# An antibody Fv against an archaeal ParE toxin

The starting design was an antibody Fv that lay across the helices of its target and reached a neighbouring strand with CDR-H3. The target was ParE, the toxin of an archaeal parDE type II toxin-antitoxin system.

Target sequence: MSYALIFDQKALKFLESLPKELRERILEKAAAAKHNPIHFFERLEKRSDYKLRVGDYRVIADINHALKRIEVTLIDHRKKVYKKLPKEK

Starting design: VH: EVQLVESGGGLVKPGGSLRLSCAASGFSFNVYAMHWVRQAPGKGLEWVSSINDEGDSTYYADSVKGRFTISRDNSGNSLFLQMNSLRVEDTAVYYCARENLIPYTGGSYYFLDNWGQGTLVTVSS VL: QSVLTQTPSASGTPGQRVTISCSGSRSNIGSQPAYWFQQFPGAAPQLLIYRNNKRNSGVPARFSGSKSDTSASLAISGLRSEDEAHYYCAAYDDSLNGSVFGGGTKVTVL

This is the structural model for those sequences.
């Protein structure tokens, strides 16, 4: 059972700023994760959202298992991404 | 490098059947929706059919509904089109095409970003 | 039998600007982004423009796209002999759950 994969506008803008090869690598791994999100996504410490690792990049998502939805809220380099997380999640 | 290679075209009489194949390489085939698009000789492009990445949602142009069946084998990186009850107007070059992975913002964005070379199907008495 | 309407031909001399129009409806171009293909004789179509006005990788800046209401437009500025090809517009159509195409415009370089 595949999850719906949705990107918010902030994540899409970041993807569009990347070289095509890197963008496709991130997108392909995120798309693969929708078939088995428990295998690919790790829960963030002290938070309710999740991360997916793609090389030096991190894909941050809200996952609703009951609705079978993955909502990507942020994508950035591993050195930057955690500073950009909202405090409340 | 993304490659899509169609095969299985040929000459067939009206009412006959053919099965087209498309071999994919250079990308993660199992995460892309895939399409068949055809082009009659000297004519424009006509969308034929699509299938989602898992193969559990399929769509067809009205002109082929009930006669054509799209399918895929993700472990074999292959897309298929089973064509039954062929008609002269089905004569065309058939292309397989890859749908992009860029999701939409507030709406649906889609386009076919890579195409194969095509395979010719001729339906003639 | 194309769902989107294009003029069948357009021409210009080298250096001129050529504009190709594509007319659709609310179920396609009116609600969905347009995209464009270039097709040389004997070859497969190649993506040229997506999301109305974004050039695919490697496409020269002299190609530009736009959309207004239910119509899309492709412009080629600084026309070159290698631009002689067929050009197709396309969009997703909500009512058909699939892609629809224009009939194509043959661009001739004089």
């Amino acid at each position: 059972m595949s999850y719906a994969l949705i990107f918010d506008q902030k994540a899409l803008k970041f993807l569009e700023s990347l070289p095509k090869e890197l963008r496709e690598r991130i997108l392909e791994k995120a798309a693969a994760a929708k078939h088995n999100p428990i295998h690919f996504f790790e829960r963030l410490e002290k938070r309710s959202d999740y991360k997916l690792r793609v090389g030096d990049y991190r894909v941050i998502a809200d996952i609703n298992h009951a609705l079978k939805r993955i909502e990507v809220t942020l994508i950035d380099h591993r050195k930057k991404v955690y500073k950009k997380l909202p405090k409340e999640k | 490098e993304v490659q899509l290679v169609e095969s299985g075209g040929g000459l067939v009489k009206p009412g006959g059947s053919l099965r087209l194949s498309c071999a994919a390489s250079g990308f993660s085939f199992n995460v892309y929706a895939m399409h068949w698009v055809r082009q009659a000789p000297g004519k424009g492009l006509e969308w034929v059919s699509s299938i989602n990445d898992e193969g559990d949602s399929t769509y067809y142009a009205d002109s082929v509904k009930g006669r054509f069946t799209i399918s895929r084998d993700n472990s074999g990186n292959s897309l298929f089109l089973q064509m039954n009850s062929l008609r002269v107007e089905d004569t065309a070059v058939y292309y397989c095409a890859r749908e992009n992975l860029i999701p939409y913002t507030g709406g649906s964005y889609y386009f076919l970003d890579n195409w194969g070379q095509g395979t010719l199907v001729t339906v003639s008495s | 039998q194309s769902v989107l309407t294009q003029t069948p031909s357009a021409s210009g001399t080298p250096g001129q600007r050529v504009t190709i129009s594509c007319s659709g409806s609310r179920s396609n171009i009116g609600s969905q982004p347009a995209y464009w293909f270039q097709q040389f004789p004997g070859a497969a179509p190649q993506l040229l423009i997506y999301r109305n006005n974004k050039r695919n990788s490697g496409v020269p800046a002299r190609f530009s796209g736009s959309k207004s209401d239910t119509s899309a437009s492709l412009a080629i500025s600084g026309l070159r002999s290698e631009d002689e090809a067929h050009y197709y517009c396309a969009a997703y159509d909500d009512s058909l759950n699939g892609s629809v195409f224009g009939g194509g415009t043959k661009v001739t370089v004089l």

All structures and binding outcomes were computed, not measured. Numbering runs sequentially along each chain and follows no antibody scheme. Binder residues are marked heavy or light, and all others belong to the target.

CDR-H1 gathered around target Glu28: heavy Ser28 and heavy Tyr32 hydrogen-bonded to it, and heavy Val31 rested against it and against Ala31 and Ala32. In CDR-H2, heavy Asp53 formed a salt bridge with Lys34, and heavy Glu54 reached Ser2 and His35. In CDR-H3, heavy Arg98 paired with Glu24, which also lay near the like charge of heavy Asp113. Heavy Leu101, heavy Pro103 and heavy Thr105 covered a largely hydrophobic patch including Phe7, Leu12 and Leu27. From CDR-L2, light Arg51 formed a salt bridge with Glu16.

Each trial altered the template, meaning the best design up to that point.

## The CDR-H1 and CDR-L2 contacts

Trial 1 made heavy Val31Pro + light Arg51Gln, and the variant was predicted to perform far worse against the target than the template. It could not be placed reliably on ParE, so its contacts were unknown. Proline restricts the backbone where valine had met the helix, and neutral glutamine cannot form a salt bridge with Glu16. Either could have been responsible.

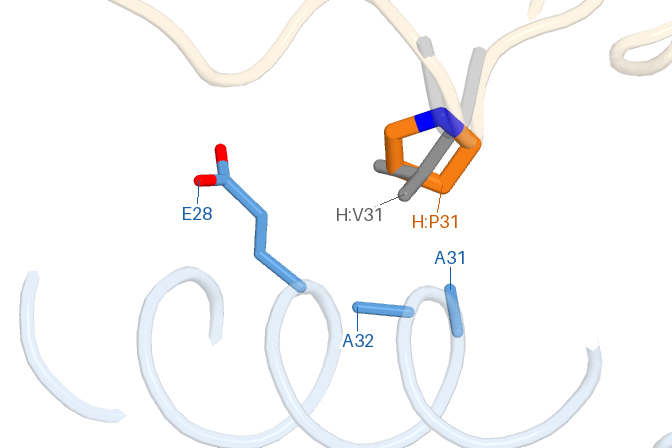
Heavy Val31Pro is overlaid on the template's pose, with the old side chain in gray, the new one in orange, and target Glu28, Ala31 and Ala32 in blue. In every panel, a dashed line is a polar contact in that particular model; some don't hold up in repeat predictions, and the text doesn't count them.

In trial 2, predicted binding by the light Arg51Lys variant trailed far behind that of the template. No trustworthy binding mode emerged, although the positive charge remained. Charge alone therefore seemed insufficient at Glu16. Arginine reaches farther than lysine, and its flat guanidinium group can engage both oxygens of a carboxylate.

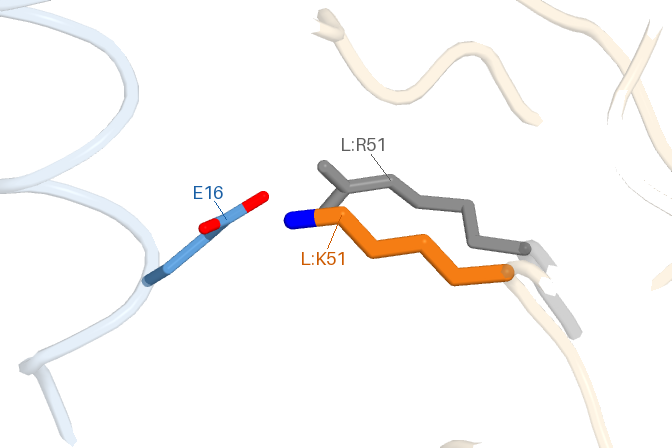
Light Arg51Lys is overlaid on the template's pose beside target Glu16.

Trial 3, heavy Ser28Gly + heavy Val31Phe, was classified by prediction as affinity-reducing. The variant's placement was uncertain. Glycine removed the hydroxyl that had bonded to Glu28, while phenylalanine put a large ring where valine had fitted against Glu28, Ala31 and Ala32. A lost bond and crowding were both plausible causes.

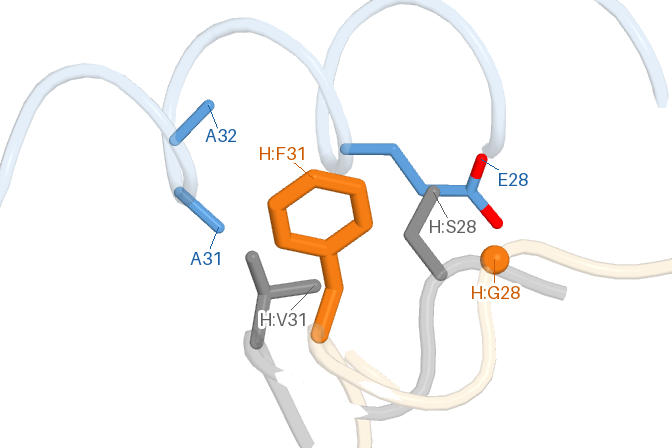
Heavy Ser28Gly + heavy Val31Phe is shown with target Glu28, Ala31 and Ala32.

## The target's N-terminal segment and His35

Upon heavy Glu54Tyr + heavy Thr105Tyr in trial 4, the complex was expected to form about as readily as before. Heavy Tyr54 still leaned on His35 but lacked the glutamate's hydrogen bonds to Ser2 and His35. Heavy Tyr105 lay against Asp8 and Gln9, whereas threonine had touched Leu12. New aromatic packing may have offset the losses. Neither substitution was kept.

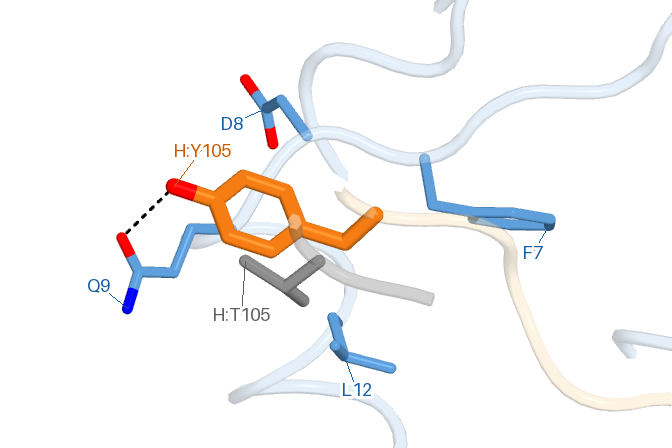
Heavy Thr105Tyr is shown with target Phe7, Asp8, Gln9 and Leu12.

Once heavy Pro103Ala was introduced in trial 5, the modelled interaction persisted at about the same strength. Proline's packing against Phe7 and Leu12 gave way to a hydrogen bond between the backbones of alanine and Phe7, and light Arg51 gained contact with Leu12. Unlike proline, alanine has a backbone NH and more freedom to align with a strand. The exchange of packing for a bond apparently came out even, and the template stayed unchanged.

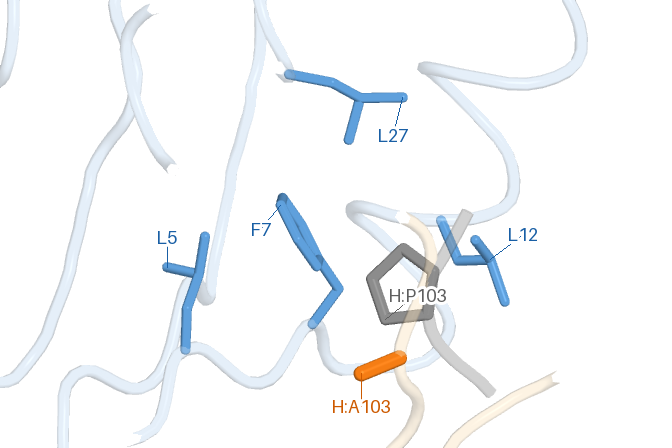
Heavy Pro103Ala is shown with target Leu5, Phe7, Leu12 and Leu27.

## The target's helical surface

In trial 6, the heavy Val31Pro + heavy Asp53Gln variant was computed to perform far worse than the template. It had no dependable position on the target. Proline may have distorted CDR-H1 where valine had met the helix, and glutamine removed the charge that had paired with Lys34. The two effects could not be separated.

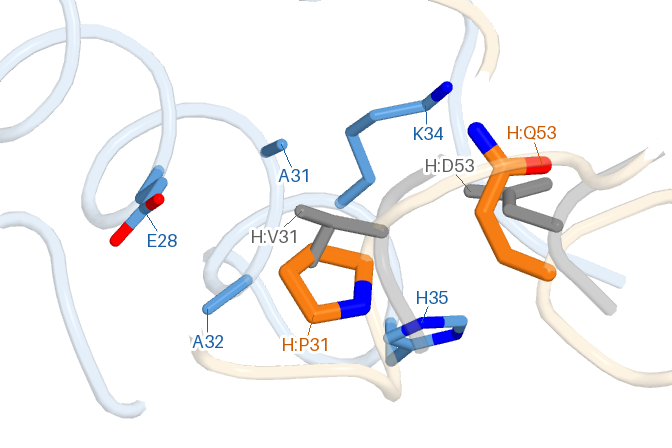
Heavy Val31Pro + heavy Asp53Gln is shown with target Glu28, Ala31, Ala32, Lys34 and His35.

Trial 7 combined heavy Tyr32Lys + heavy Tyr104Leu, and predicted binding fell far short of the template's. The new contacts could not be established. Heavy Tyr32 had offered Glu28 both packing and a hydrogen bond, while heavy Tyr104 had only grazed Phe7 and Leu12. This made the CDR-H1 change the more obvious suspect, despite lysine's complementary charge, but it was not tested alone.

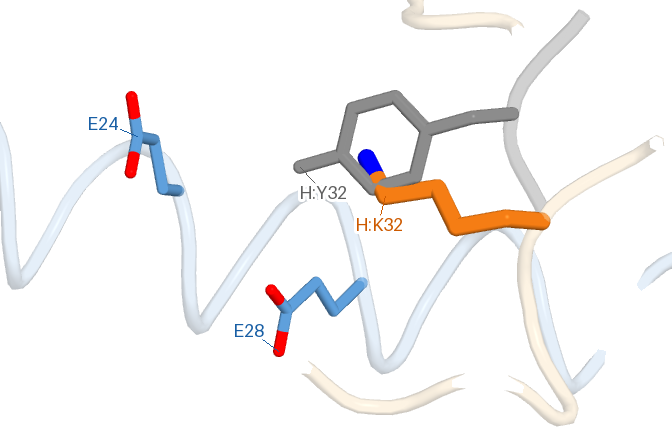
Heavy Tyr32Lys is shown with target Glu24 and Glu28.

For trial 8, light Arg51Ala, the predicted classification was strongly affinity-reducing. No convincing complex was obtained. Alanine has neither the charge nor the reach to pair with Glu16, which supported the inference from lysine that this site needed arginine's particular geometry.

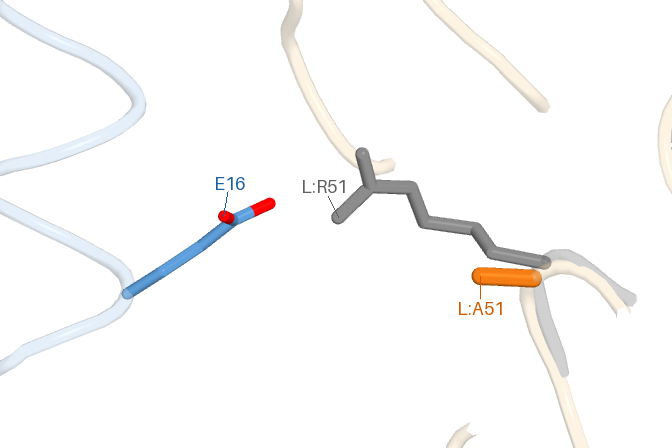
Light Arg51Ala is superimposed on the template's pose next to target Glu16.

Upon heavy Tyr104Thr + light Arg51Leu in trial 9, the complex was predicted to form far less readily. Its arrangement was unresolved. Threonine removed a ring at the margin of Phe7 and Leu12, and leucine offered Glu16 only hydrocarbon. Given the single substitutions at light 51, losing arginine was probably enough to explain the result.

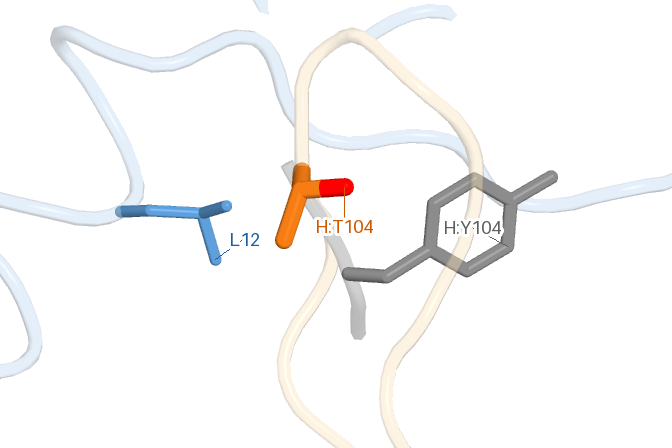
Heavy Tyr104Thr is superimposed on the template's pose next to target Leu12.

Once light Asn56Arg was introduced in trial 10, the computed interaction weakened greatly. The asparagine, in CDR-L2, had merely brushed Lys20, yet the variant could not be positioned with any certainty. A longer, positive side chain may have been repelled by that lysine. Even a marginal position can thus be sensitive to substitution.

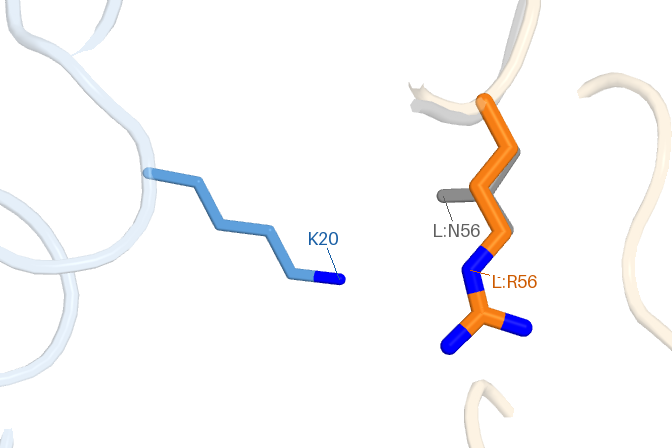
Light Asn56Arg is overlaid on the template's pose near target Lys20.

In trial 11, the heavy Leu101Ala variant was predicted to perform far worse against ParE than the template. Leucine had nestled against Leu27 and Glu28, and the variant found no reliable fit. Trimming the side chain to a methyl group may have left a gap at the interface or deprived CDR-H3 of internal support.

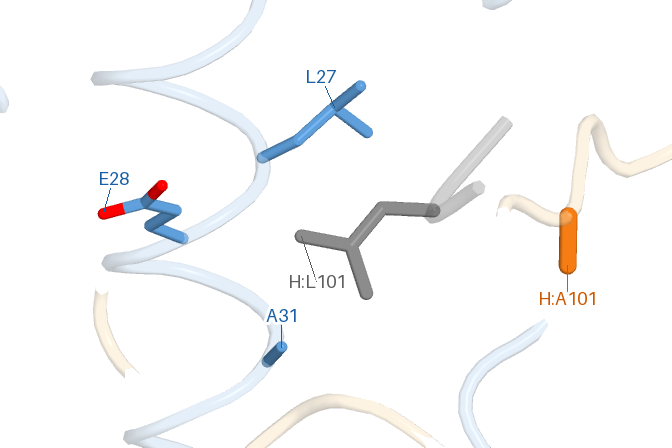
Heavy Leu101Ala is overlaid on the template's pose with target Leu27, Glu28 and Ala31.

In trial 12, modelled binding by the heavy Val31Lys + heavy Arg98Tyr variant lagged far behind the template's. Its orientation was doubtful. Lysine brought a long, charged chain to valine's compact site by Glu28, Ala31 and Ala32, and tyrosine could not reproduce the salt bridge to Glu24. Both may have contributed, and the starting design remained the template.

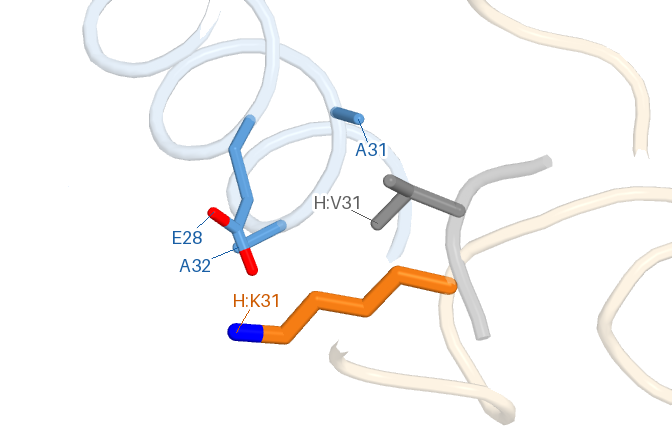
Heavy Val31Lys is shown with target Glu28, Ala31 and Ala32.

## CDR-H3 and the loops around it

Trial 13, heavy Pro103Gln, was classified by prediction as affinity-enhancing, and the variant became the template. In place of proline's packing on Phe7 and Leu12, glutamine made a main-chain hydrogen bond with the backbone of Phe7, and heavy Tyr104 settled against Leu12. Alanine had made the same bond without a gain, so the bond alone was no explanation. The longer side chain may have helped to seat the loop and its tyrosine.

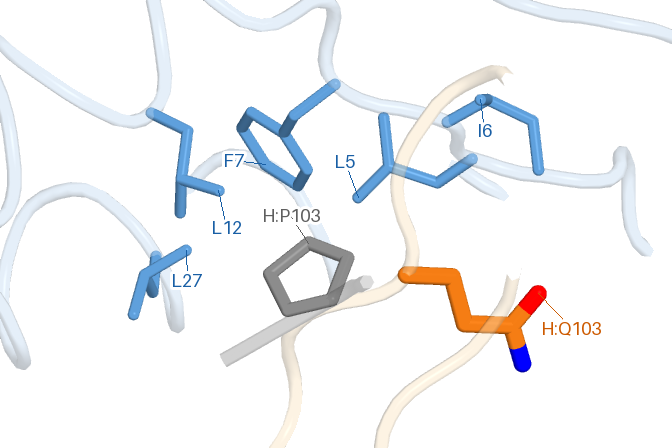
Heavy Pro103Gln is shown with target Leu5, Ile6, Phe7, Leu12 and Leu27.

Upon heavy Arg98Ser in trial 14, the complex was expected to form far less readily. No credible placement was found, and arginine was retained. Short, neutral serine could not maintain the salt bridge to Glu24. It may also have left the repulsion between Glu24 and heavy Asp113 uncompensated.

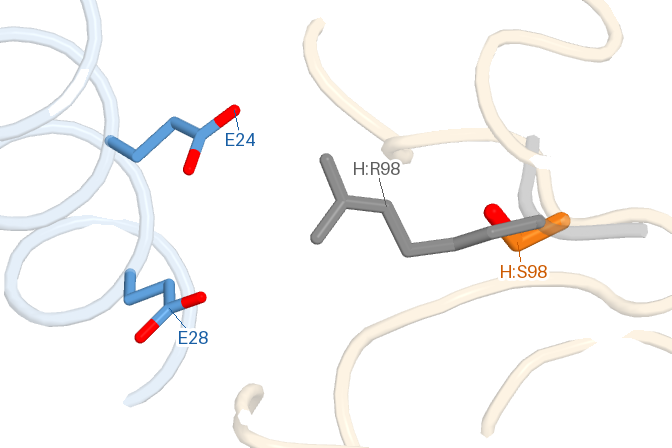
Heavy Arg98Ser is shown with target Glu24 and Glu28.

Once heavy Tyr104Met + light Asn56Asp was introduced in trial 15, the predicted interaction strengthened, and both substitutions entered the template. Methionine lay against Leu12, as tyrosine had. Light Asp56 formed a salt bridge with Lys20, where asparagine had made no lasting contact. That bridge was a plausible source of the gain and fitted the opposite result with arginine, although the pairing left the credit uncertain.

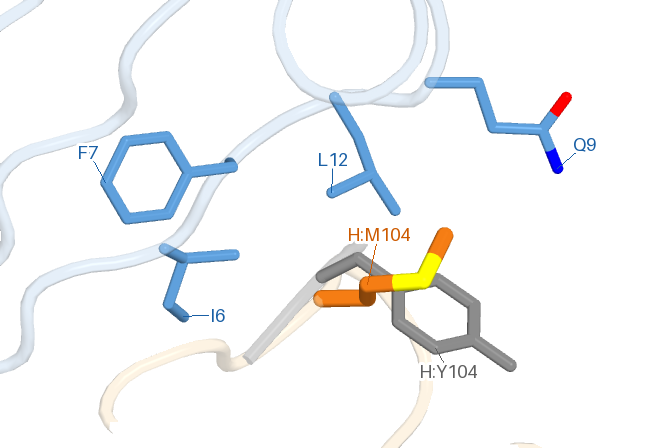
Heavy Tyr104Met is shown with target Ile6, Phe7, Gln9 and Leu12.

In trial 16, the heavy Asn100Gln + heavy Met104Tyr variant was predicted to perform far better than the template, and replaced it. Heavy Gln100 only skimmed Glu24 and Leu27, where asparagine had had no stable contact. The restored tyrosine covered Phe7 as well as Leu12. Heavy Thr105 gained backbone hydrogen bonds with Phe7 and Gln9, while heavy Leu101 drew away from Leu27, Glu28 and Ala31. CDR-H3 seemed to have resettled along the target's strand, a shift that could not be assigned to either substitution alone.

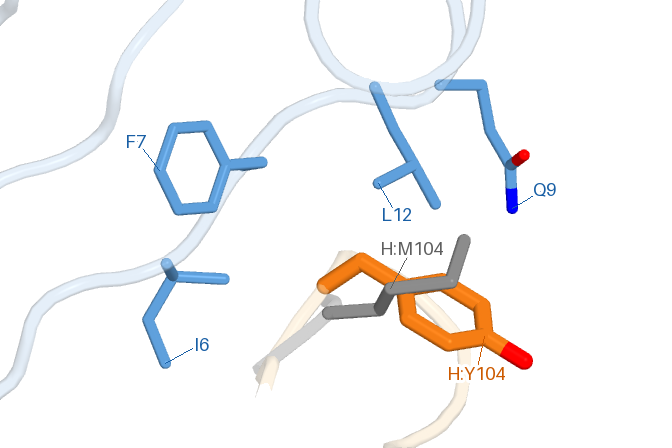
Heavy Met104Tyr is shown with target Ile6, Phe7, Gln9 and Leu12.

In trial 17, computed binding by the heavy Glu54Tyr + heavy Tyr109Lys variant trailed the template's by a wide margin, and the pair was discarded. Heavy Tyr54 preserved the packing and hydrogen bond with His35. Heavy Tyr109 had touched Leu12 and bonded to Glu16, but lysine held no consistent contact. Heavy Tyr104 also lost Phe7, heavy Thr105 its bond to Gln9, and light Ser57 its packing against Lys20. Renewed contacts of heavy Asp53 with Lys34 and of heavy Leu101 with Leu27 and Glu28 evidently did not compensate. Since heavy Glu54Tyr had been tolerated in trial 4, the lysine was the likelier cause.

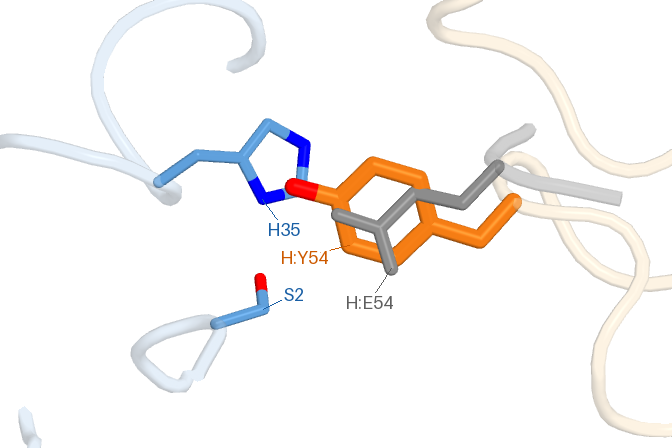
Heavy Glu54Tyr is shown with target Ser2 and His35.

## The interface as a whole

The best design came from trial 16 and was predicted to bind far better than the start. It carried heavy Asn100Gln + heavy Pro103Gln + light Asn56Asp, with heavy 104 back at its original tyrosine.

Final design: VH: EVQLVESGGGLVKPGGSLRLSCAASGFSFNVYAMHWVRQAPGKGLEWVSSINDEGDSTYYADSVKGRFTISRDNSGNSLFLQMNSLRVEDTAVYYCAREQLIQYTGGSYYFLDNWGQGTLVTVSS VL: QSVLTQTPSASGTPGQRVTISCSGSRSNIGSQPAYWFQQFPGAAPQLLIYRNNKRDSGVPARFSGSKSDTSASLAISGLRSEDEAHYYCAAYDDSLNGSVFGGGTKVTVL

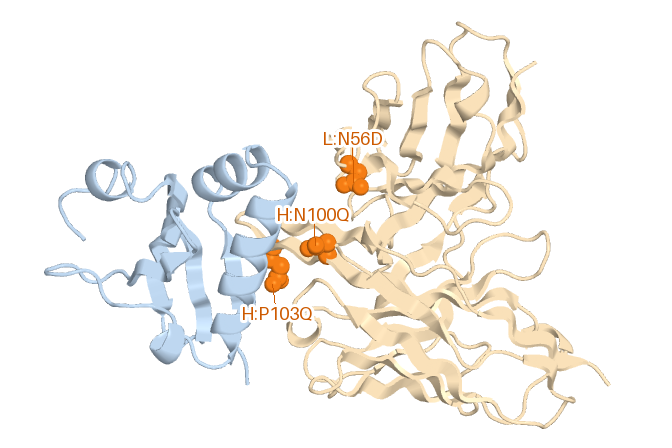
The whole final complex is shown with the target in pale blue, the binder in pale orange, and side chains that differ from the start as orange spheres.

The predictions favored a binder that matched the charges on ParE's helices: arginine at light 51 for Glu16, arginine at heavy 98 for Glu24 and, less certainly, aspartate at light 56 for Lys20. Around Glu28, the favored designs kept the hydroxyls of heavy Ser28 and heavy Tyr32 and the compact heavy Val31, although these were only ever changed in pairs.

Along the strand, the predictions favored a CDR-H3 whose backbone bonded to Phe7 through heavy Gln103 and heavy Thr105, with glutamine at heavy 100. Tyrosines at heavy 104 and heavy 109 covered Leu12, the latter also bonding to Glu16.

The changes to avoid, by the same predictions, were replacing either arginine (even with lysine at light 51), placing arginine beside Lys20, and cutting heavy Leu101 down to alanine, at least in the starting loop. Paired trials also cautioned against proline or large side chains at heavy 31, and against lysine in place of tyrosine at heavy 32 or heavy 109.